Substitutions in a minibinder against a bacterial FAD-binding PCMH-type domain-containing protein

Target sequence: MPCNKRAPGSGCAALQGFNRMHAVLGASETCIAVHPSDMAVAMAALDAQIETTLPDGTTRTIAIGDLRRLPSATPHVETALGHGEMITAVTLPPPPPGRQLYRKVRDRASYAFVLVSVATVVETSGDRIRSARIAIGGVAPKPWRPREAEYVLAGAAAADAAFSGAETALAGAVGRGGNDFKIPLAKRTLRQTLAAAAEGA

Starting binder sequence: DDDDDDDDELIGPAKEFAFRLDDGKVLPVKLERRRNKEDGSETRVIRFVGAPSDDELSKLLKSESEELLLLLRWFFNN

Folding the sequences together gives this model.
């Protein structure tokens, strides 16, 4: 599959062909490739920070959501790293309160490709959601962290209405024929994961 | 001389772990629990041993390994 990441202006064949595995969020017309990763999705839900060292020895910290750029007119640039910059550590903030649950849906035909993944952390108090974190893989060029959906959940009753309301996480999603199925799949996976994470023992 | 480093201090010994990448290469890390001296908050750090290449880091971040998910769950629950 040609992608402009390697040669600017080459066009992206995914716009015209088998786009089953490609992004429905955050893609540009020049490239809609996705890179699902369990670690990156989980780290995005946990607000991981990336520590780097530049060639001159200075260091900086990059939020994981800022590490990968969304596709644009320059899709050949995958990361925010400068020339010679090296990642040296990943720092995780204190564990958030709540139940951590991760759900993956794989392509049945290939089994190797993750179609959609959802990482959640759901804190409940009684029958209400106190806080929630969501990261979604397989729907965007980088892990999708839908803060508005998290806000919808906070303070809501831990019930189907809240979980359905969290589908705003997919607001603005655009399919391209072959990957239209990802939108309802991601919504269903999100609802199921949130409901399971919220269910007490 | 610069004394304003926001020292985290290591809590207990670092634990050693190694990710196995899709191409069979091994990426060693140290898992650290650290406490911020100013506010007492605790963080966890995955520190790479050596300087992993951009390719190795890209493979790790793109990994679909169930082992990575289980490691993250273990690390967060302990």
């Amino acid at each position: 599959m040609p992608c402009n990441k390697r040669a600017p202006g080459s066009g992206c064949a995914a716009l015209q062909g088998f786009n089953r595995m490609h992004a429905v969020l955050g893609a540009s017309e020049t490239c809609i490739a996705v890179h699902p990763s369990d670690m990156a999705v989980a780290m995005a839900a946990l607000d991981a920070q990336i520590e780097t060292t530049l060639p001159d020895g200075t260091t900086r910290t990059i939020a994981i959501g800022d590490l990968r750029r969304l596709p644009s007119a320059t899709p050949h640039v995958e990361t925010a790293l400068g020339h010679g910059e090296m990642i040296t550590a990943v720092t995780l903030p204190p564990p958030p309160p709540g139940r951590q649950l991760y759900r993956k849906v794989r392509d049945r035909a290939s089994y190797a490709f993750v179609l959609v993944s959802v990482a959640t952390v759901v804190e409940t108090s009684g029958d209400r959601i106190r806080s929630a974190r969501i990261a979604i893989g397989g729907v965007a060029p980088k892990p999708w962290r839908p803060r508005e959906a998290e806000y919808v959940l906070a303070g809501a009753a831990a019930a189907d209405a809240a979980f359905s309301g969290a589908e705003t996480a997919l607001a603005g999603a655009v399919g391209r024929g072959g990957n239209d199925f990802k939108i309802p799949l991601a919504k269903r996976t999100l609802r199921q994961t949130l409901a399971a994470a919220a269910e007490g023992a | 001389d610069d004394d304003d480093d926001d020292d985290d201090e290591l809590i207990g010994p670092a634990k050693e772990f190694a990710f196995r990448l899709d191409d069979g290469k091994v990426l060693p890390v140290k898992l650290e629990r650290r406490r911020n001296k100013e506010d007492g908050s605790e963080t966890r750090v995955i520190r790479f041993v050596g300087a992993p290449s951009d390719d190795e880091l890209s493979k790790l971040l793109k990994s679909e390994s169930e082992e990575l998910l289980l490691l993250l769950r273990w690390f967060f629950n302990n």

The binder's fourth strand pairs with target strand residues Thr88, Val90 and Leu92, while its two helices rest against target residues including Ser37, Met39, Leu46 and Ile87. All structures and outcomes here are computed predictions, not measurements. Substitutions are always in the binder, and the residues they contact are the target's. Each variant is made from the best design so far, called the baseline.

1. Glu64Asn + Leu69Glu + Phe75Met + Phe76Leu alters a loop and the second helix. Glu64 rests on Val114, Leu69 grazes Asp38, Phe75 meets Leu92, and Phe76 meets Leu46 and Gln100. Is the change deleterious to predicted binding? No, it is highly advantageous and becomes the baseline. The binder shifts: Asn64 hydrogen-bonds to the Asp38 backbone, Glu69 forms a salt bridge with Lys104 despite nearby Asp38, Met75 contacts Met39, Ala42, Met43 and Leu92, and Leu76 contacts Ala42 and Tyr102. Charge pairing and more adaptable nonpolar side chains may both contribute.

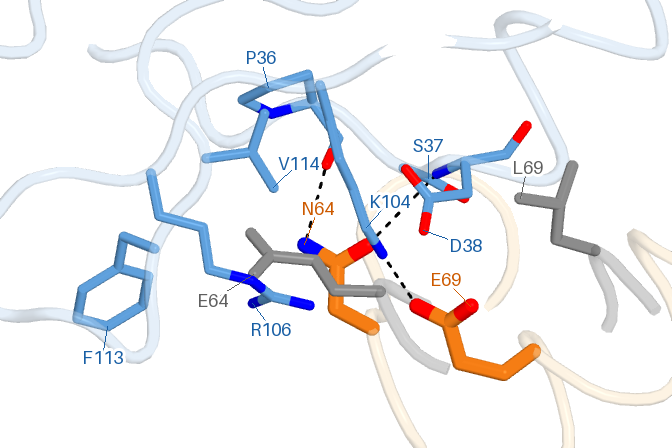
Glu64Asn + Leu69Glu near target Asp38, Lys104 and Val114, with old side chains gray, new ones orange and target residues blue. Throughout, dashed lines are the polar contacts of just the one model drawn; the text follows the consensus of the predictions, so the two can differ.

2. In Arg44Ile + Lys62Leu, the outgoing strand residue Arg44 lies against Leu92 and pairs with its backbone, while Lys62, on the first helix, brushes His35 and Ser37. What is the expected effect on binding? It is expected to fall sharply, so the baseline stays. No reliable bound arrangement emerges, leaving no contacts to explain why.

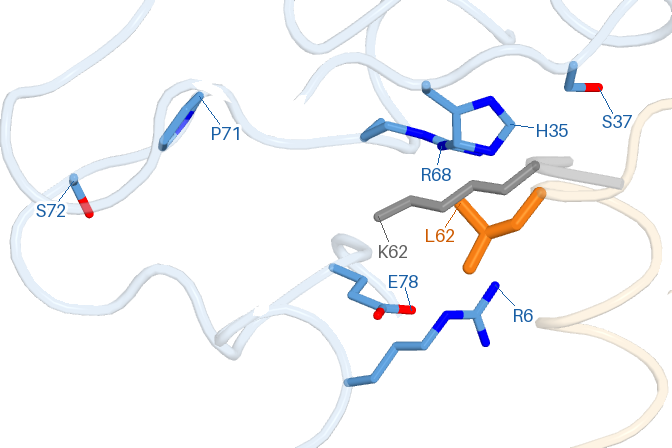
Lys62Leu near target His35, Ser37 and Arg68.

3. Arg44Phe + Arg47Lys + Pro52Ser replaces the partner of target Leu92, a strand arginine skimming Thr88 and Ala89, and a loop proline against Ile87. Does this make a weaker predicted binder? Yes, much weaker in the prediction, and it is dropped. The binder cannot be placed with confidence. Losing Arg44 is a shared suspect with variant 2, but neither isolates it.

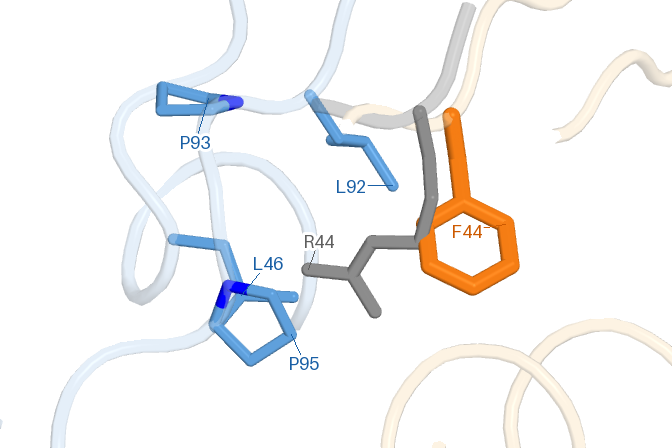
Arg44Phe near target Leu46, Leu92 and Pro95.

4. Arg44Leu + Phe48Ile changes the residue facing target Leu92, along with Phe48, which lies along Ile87 through Val90 and pairs with the Thr88 backbone. Is this an upgrade in modelled binding? No, it is a large downgrade, with no dependable docking. Isoleucine generally suits strands, so the missing ring or charge may matter more than strand preference.

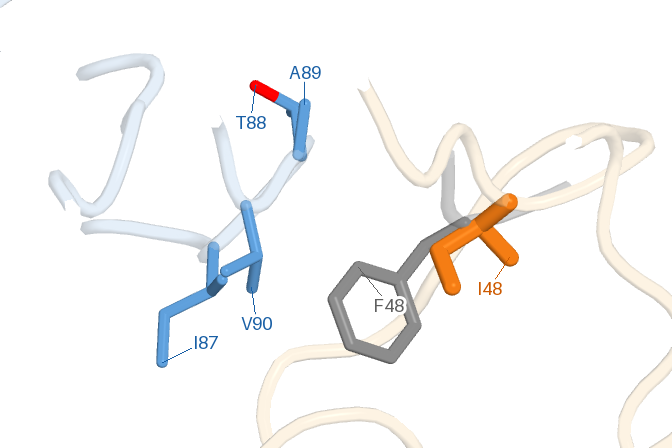
Phe48Ile beside target Ile87 through Val90.

5. Ile46Val + Phe48Ile + Ser63Asn + Leu76Gly again replaces Phe48, together with Ile46 on Val90, Ser63 near Ser37, and Leu76 on Ala42 and Tyr102. Should we expect worse binding than the baseline's? Yes, far worse is predicted. No trustworthy complex results, though shrinking several nonpolar side chains plausibly removes too much buried surface.

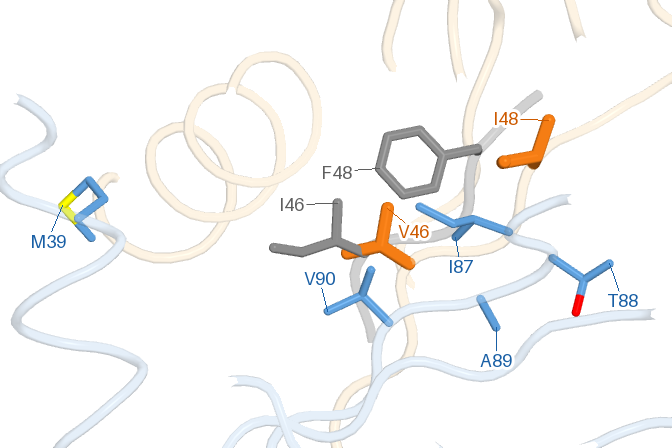
Phe48Ile + Ile46Val near target Met39, Ile87 and Val90.

6. Arg44Lys + Leu57Phe changes the strand residue against Leu92 and a first-helix leucine against Ile87. Is it deleterious to predicted binding? No, it is advantageous, and both substitutions are carried forward. Lys44 preserves the charge and the Leu92 contacts, while Phe57 reaches Leu67 and Val90 as well as Ile87. The ring probably fills nonpolar space better, though its effect is not isolated.

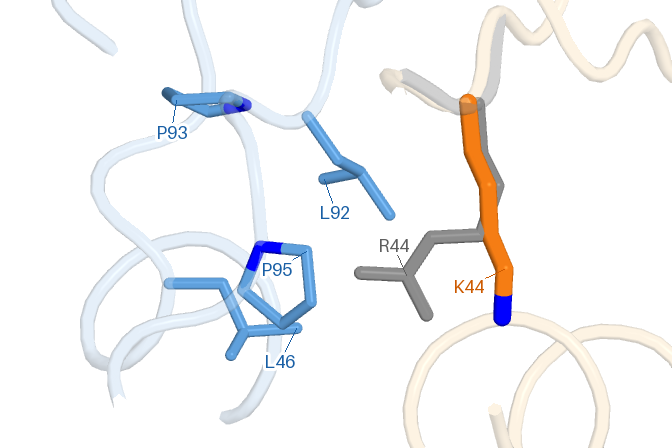
Arg44Lys near target Leu92, Pro93 and Pro95.

7. Lys44Gln + Ile46Val + Lys62Ile replaces residues resting on Leu92, Val90 and His35, respectively. What effect is expected? Predicted binding diminishes greatly, and the baseline stands. Positions 44 and 46 keep their backbone pairing, but Val46 loses the packing against Val90, Ile62 makes only glancing contacts, and binder Asp54 loses its salt bridge to Arg68. Backbone pairing alone appears insufficient.

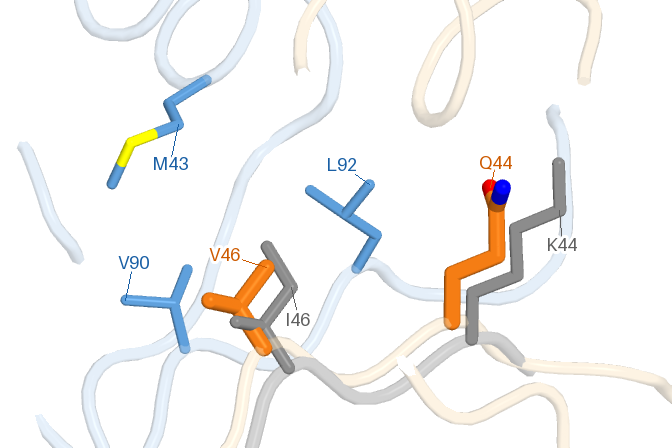
Lys44Gln + Ile46Val near target Met43, Val90 and Leu92.

8. Before Glu42Leu + Ile46Ala + Phe48Arg + Leu72Gln, Glu42 skims Pro93 through Pro95, Ile46 meets Val90, Phe48 meets Ile87 and Thr88, and Leu72 meets Asp38 and Met39. Is the variant a weaker modelled binder? Yes, by a wide margin. In a shifted pose, Gln72 hydrogen-bonds to the Met39 backbone, but Ala46 and Arg48 give up packing against Val90 and Ile87. Lost nonpolar contact along the strand is a likely cost.

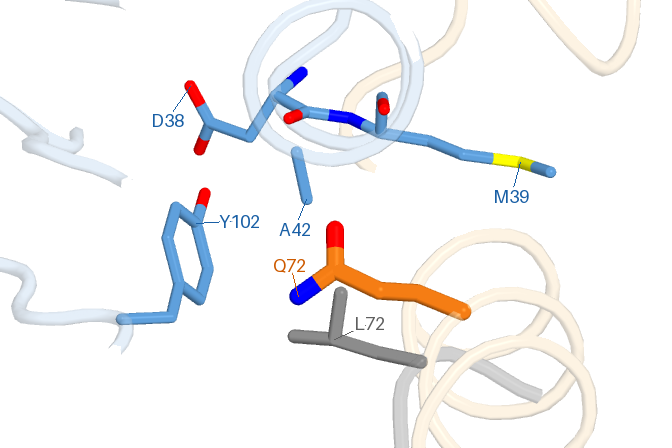
Leu72Gln near target Asp38, Met39 and Tyr102.

9. Ser58Glu + Lys59Glu alters the first helix, where Ser58 hydrogen-bonds to Arg68 and Lys59 has no lasting partner. Is this an upgrade in predicted binding? No, it is a sideways move and is not kept. Glu58 forms a salt bridge with Arg68 while binder Asp54 loses its own, so one pairing may simply replace another. Glu59 remains unengaged.

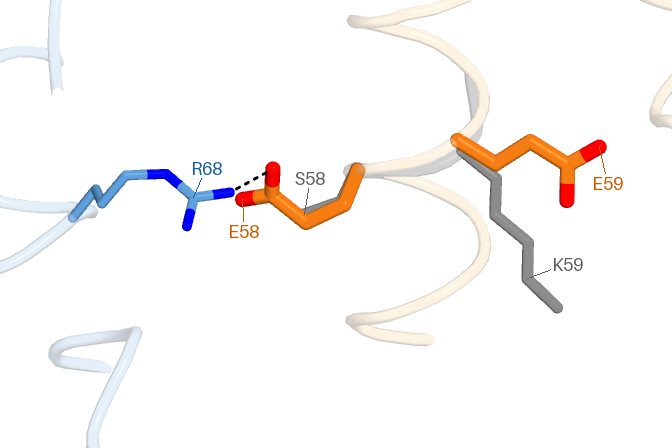
Ser58Glu + Lys59Glu with target Arg68.

10. Ile46Val + Ala51Ser + Leu61Asn replaces Ile46 on Val90, Ala51 at the fringe of Met86 through Thr88, and Leu61, which meets Met43 and bonds through its backbone to Ser37. Should the variant be expected to bind worse? Yes, it is computed to fall below the baseline. Ser51 hydrogen-bonds to Ile87, and Asn61 to Ser37 and Met39, but packing against Val90 and Met43 disappears. The polar contacts apparently do not repay that loss.

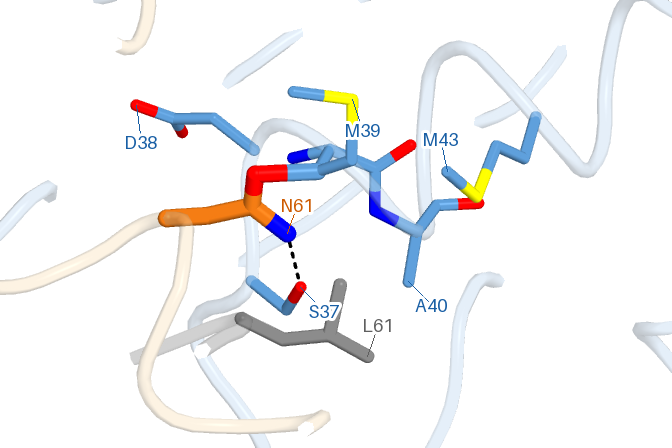
Leu61Asn near target Ser37, Met39 and Met43.

11. Lys62Phe + Leu71Val + Leu72Ala involves both helices: Lys62 lies on His35, Leu71 on Met39, and Leu72 on Asp38 and Met39. Is it deleterious to modelled binding? No, it is advantageous and becomes the baseline. Phe62 settles against Val34 and Val77, Val71 keeps Met39, and Ala72 keeps Asp38. Binder Phe48 also regains Val90. An aromatic ring suits those target valines, although the smaller helix residues may share the credit.

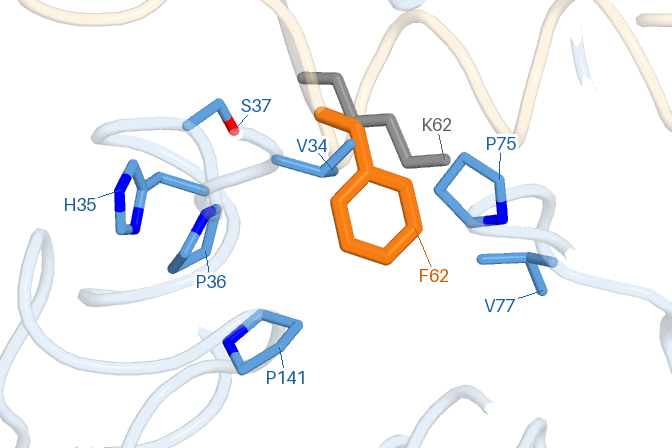
Lys62Phe near target Val34, His35 and Val77, with the old binder laid onto the new pose.

12. Ile46Tyr + Leu61Ser + Ser63Tyr + Glu69Tyr replaces Ile46 on Val90, Leu61 against Ala40, Met43 and Ile64, Ser63 near Ser37, and Glu69, now salt-bridged to Lys104 and Arg106. Does this weaken predicted binding? Yes, and the baseline stays. The binder moves, with Tyr46 meeting Leu92 and Ser61 hydrogen-bonding to Asp38, while Tyr63 and Tyr69 find no stable partner. Losing the leucine's packing and the salt bridges probably outweighs the gains.

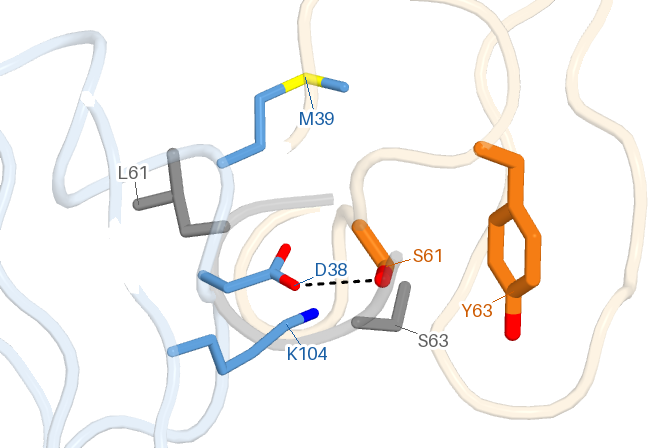
Leu61Ser + Ser63Tyr near target Asp38, Met39 and Lys104, with the old binder laid onto the new pose.

13. Before Ala72Asn + Met75Asp + Asn77Lys, Ala72 touches Asp38, Met75 sits among Ala42, Met43 and Leu92, and Asn77 grazes Gln100. What is the expected effect? Binding is expected to diminish greatly. The pose changes, Asn72 and Asp75 make only faint contacts, and Lys77 makes none that persist. A carboxylate is costly to bury in a nonpolar patch, making Asp75 a plausible cause.

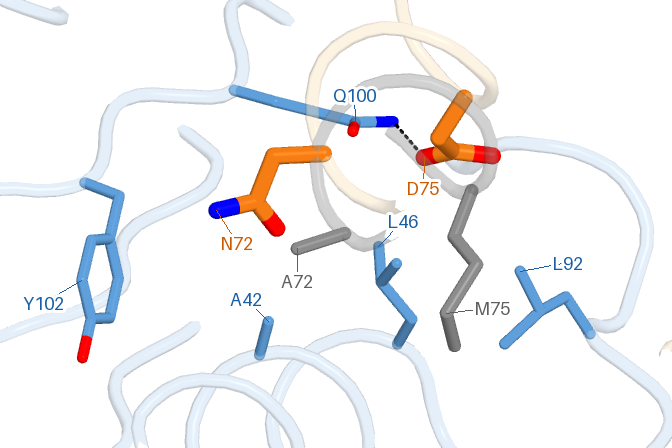
Met75Asp + Ala72Asn near target Ala42, Leu92 and Gln100, with the old binder laid onto the new pose.

14. Glu42Val + Lys44Arg + Phe48Pro + Pro52Glu changes Glu42 near Pro94 and Pro95, Lys44 on Leu92, Phe48 along Ile87 through Val90, and Pro52 on Ile87. Is it an upgrade in computed binding? No, it is a downgrade. In the shifted complex Val42 and Arg44 reach Pro95, but Pro48 only skims Thr88 and Glu52 disengages. Proline lacks both an aromatic ring and a backbone NH, which may explain the lost packing and Thr88 pairing.

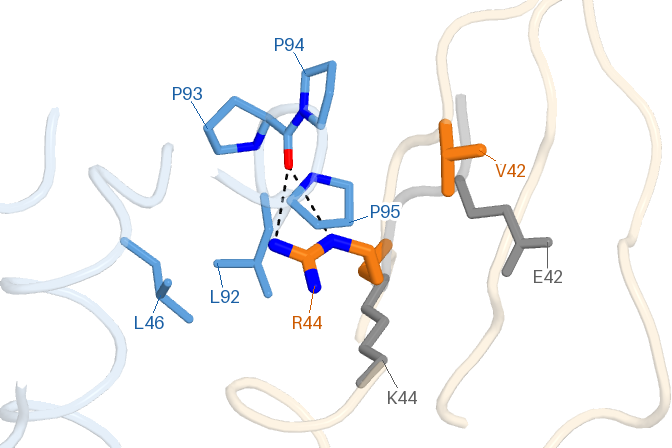
Lys44Arg + Glu42Val beside target Leu92 through Pro95.

15. Glu69Leu + Ala72Leu replaces the glutamate paired with Lys104 and Arg106, and the alanine against Asp38. Should we expect worse binding than the baseline's? Yes, far worse is predicted. Leu72 still meets Asp38, while Leu69 merely brushes it and cannot form salt bridges. Earlier baselines accommodate Leu72, so the lost charge seems the likelier cause, though it is not tested alone.

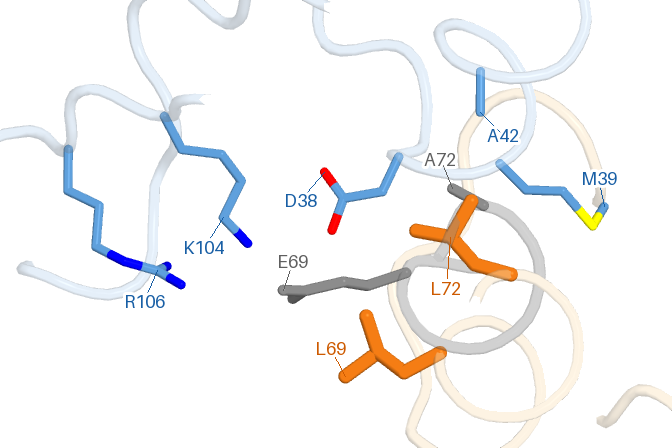
Glu69Leu + Ala72Leu near target Asp38, Lys104 and Arg106.

The best design is variant 11, which carries the substitutions of variants 1 and 6 as well as its own and is predicted to bind far better than the start.

Its sequence: DDDDDDDDELIGPAKEFAFRLDDGKVLPVKLERRRNKEDGSETKVIRFVGAPSDDEFSKLLFSNSEELELVARWMLNN

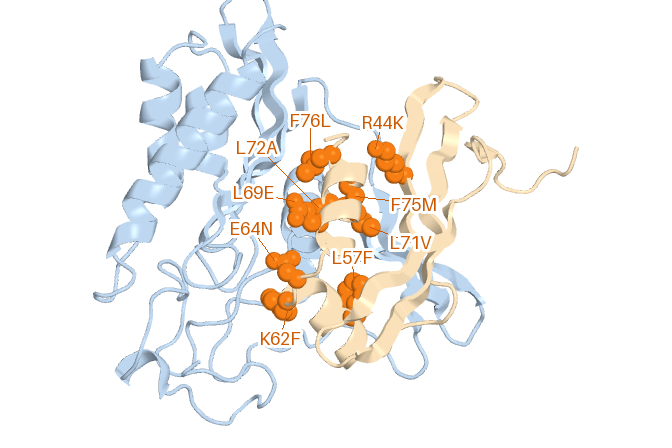
The final complex, with the target pale blue, the binder pale orange and side chains that differ from the start as orange spheres.

The predictions favor a binder strand paired with target Thr88, Val90 and Leu92 and supported by side-chain packing. On the binder, that means a long, positively charged residue at 44, isoleucine at 46 and phenylalanine at 48.

On the first helix they favor large nonpolar residues: Phe57 against target Ile50, Ile87 and Val90, Leu61 against Ala40, Met43 and Ile64, and Phe62 against Val34 and Val77. Further along the binder, Asn64 bonds to the target's Asp38 backbone, and acidic Glu69 complements Lys104 and Arg106. Small side chains suffice at binder positions 71 and 72, while Met75 and Leu76 cover the nonpolar surface around target Ala42.

The predictions disfavor variants that shrink binder Ile46, replace Phe48, remove the charge at 44 or 69, or put polar residues at 61 or 75. Because the substitutions come in groups, these preferences remain inferences, but new hydrogen bonds repeatedly fail to make up for lost nonpolar packing.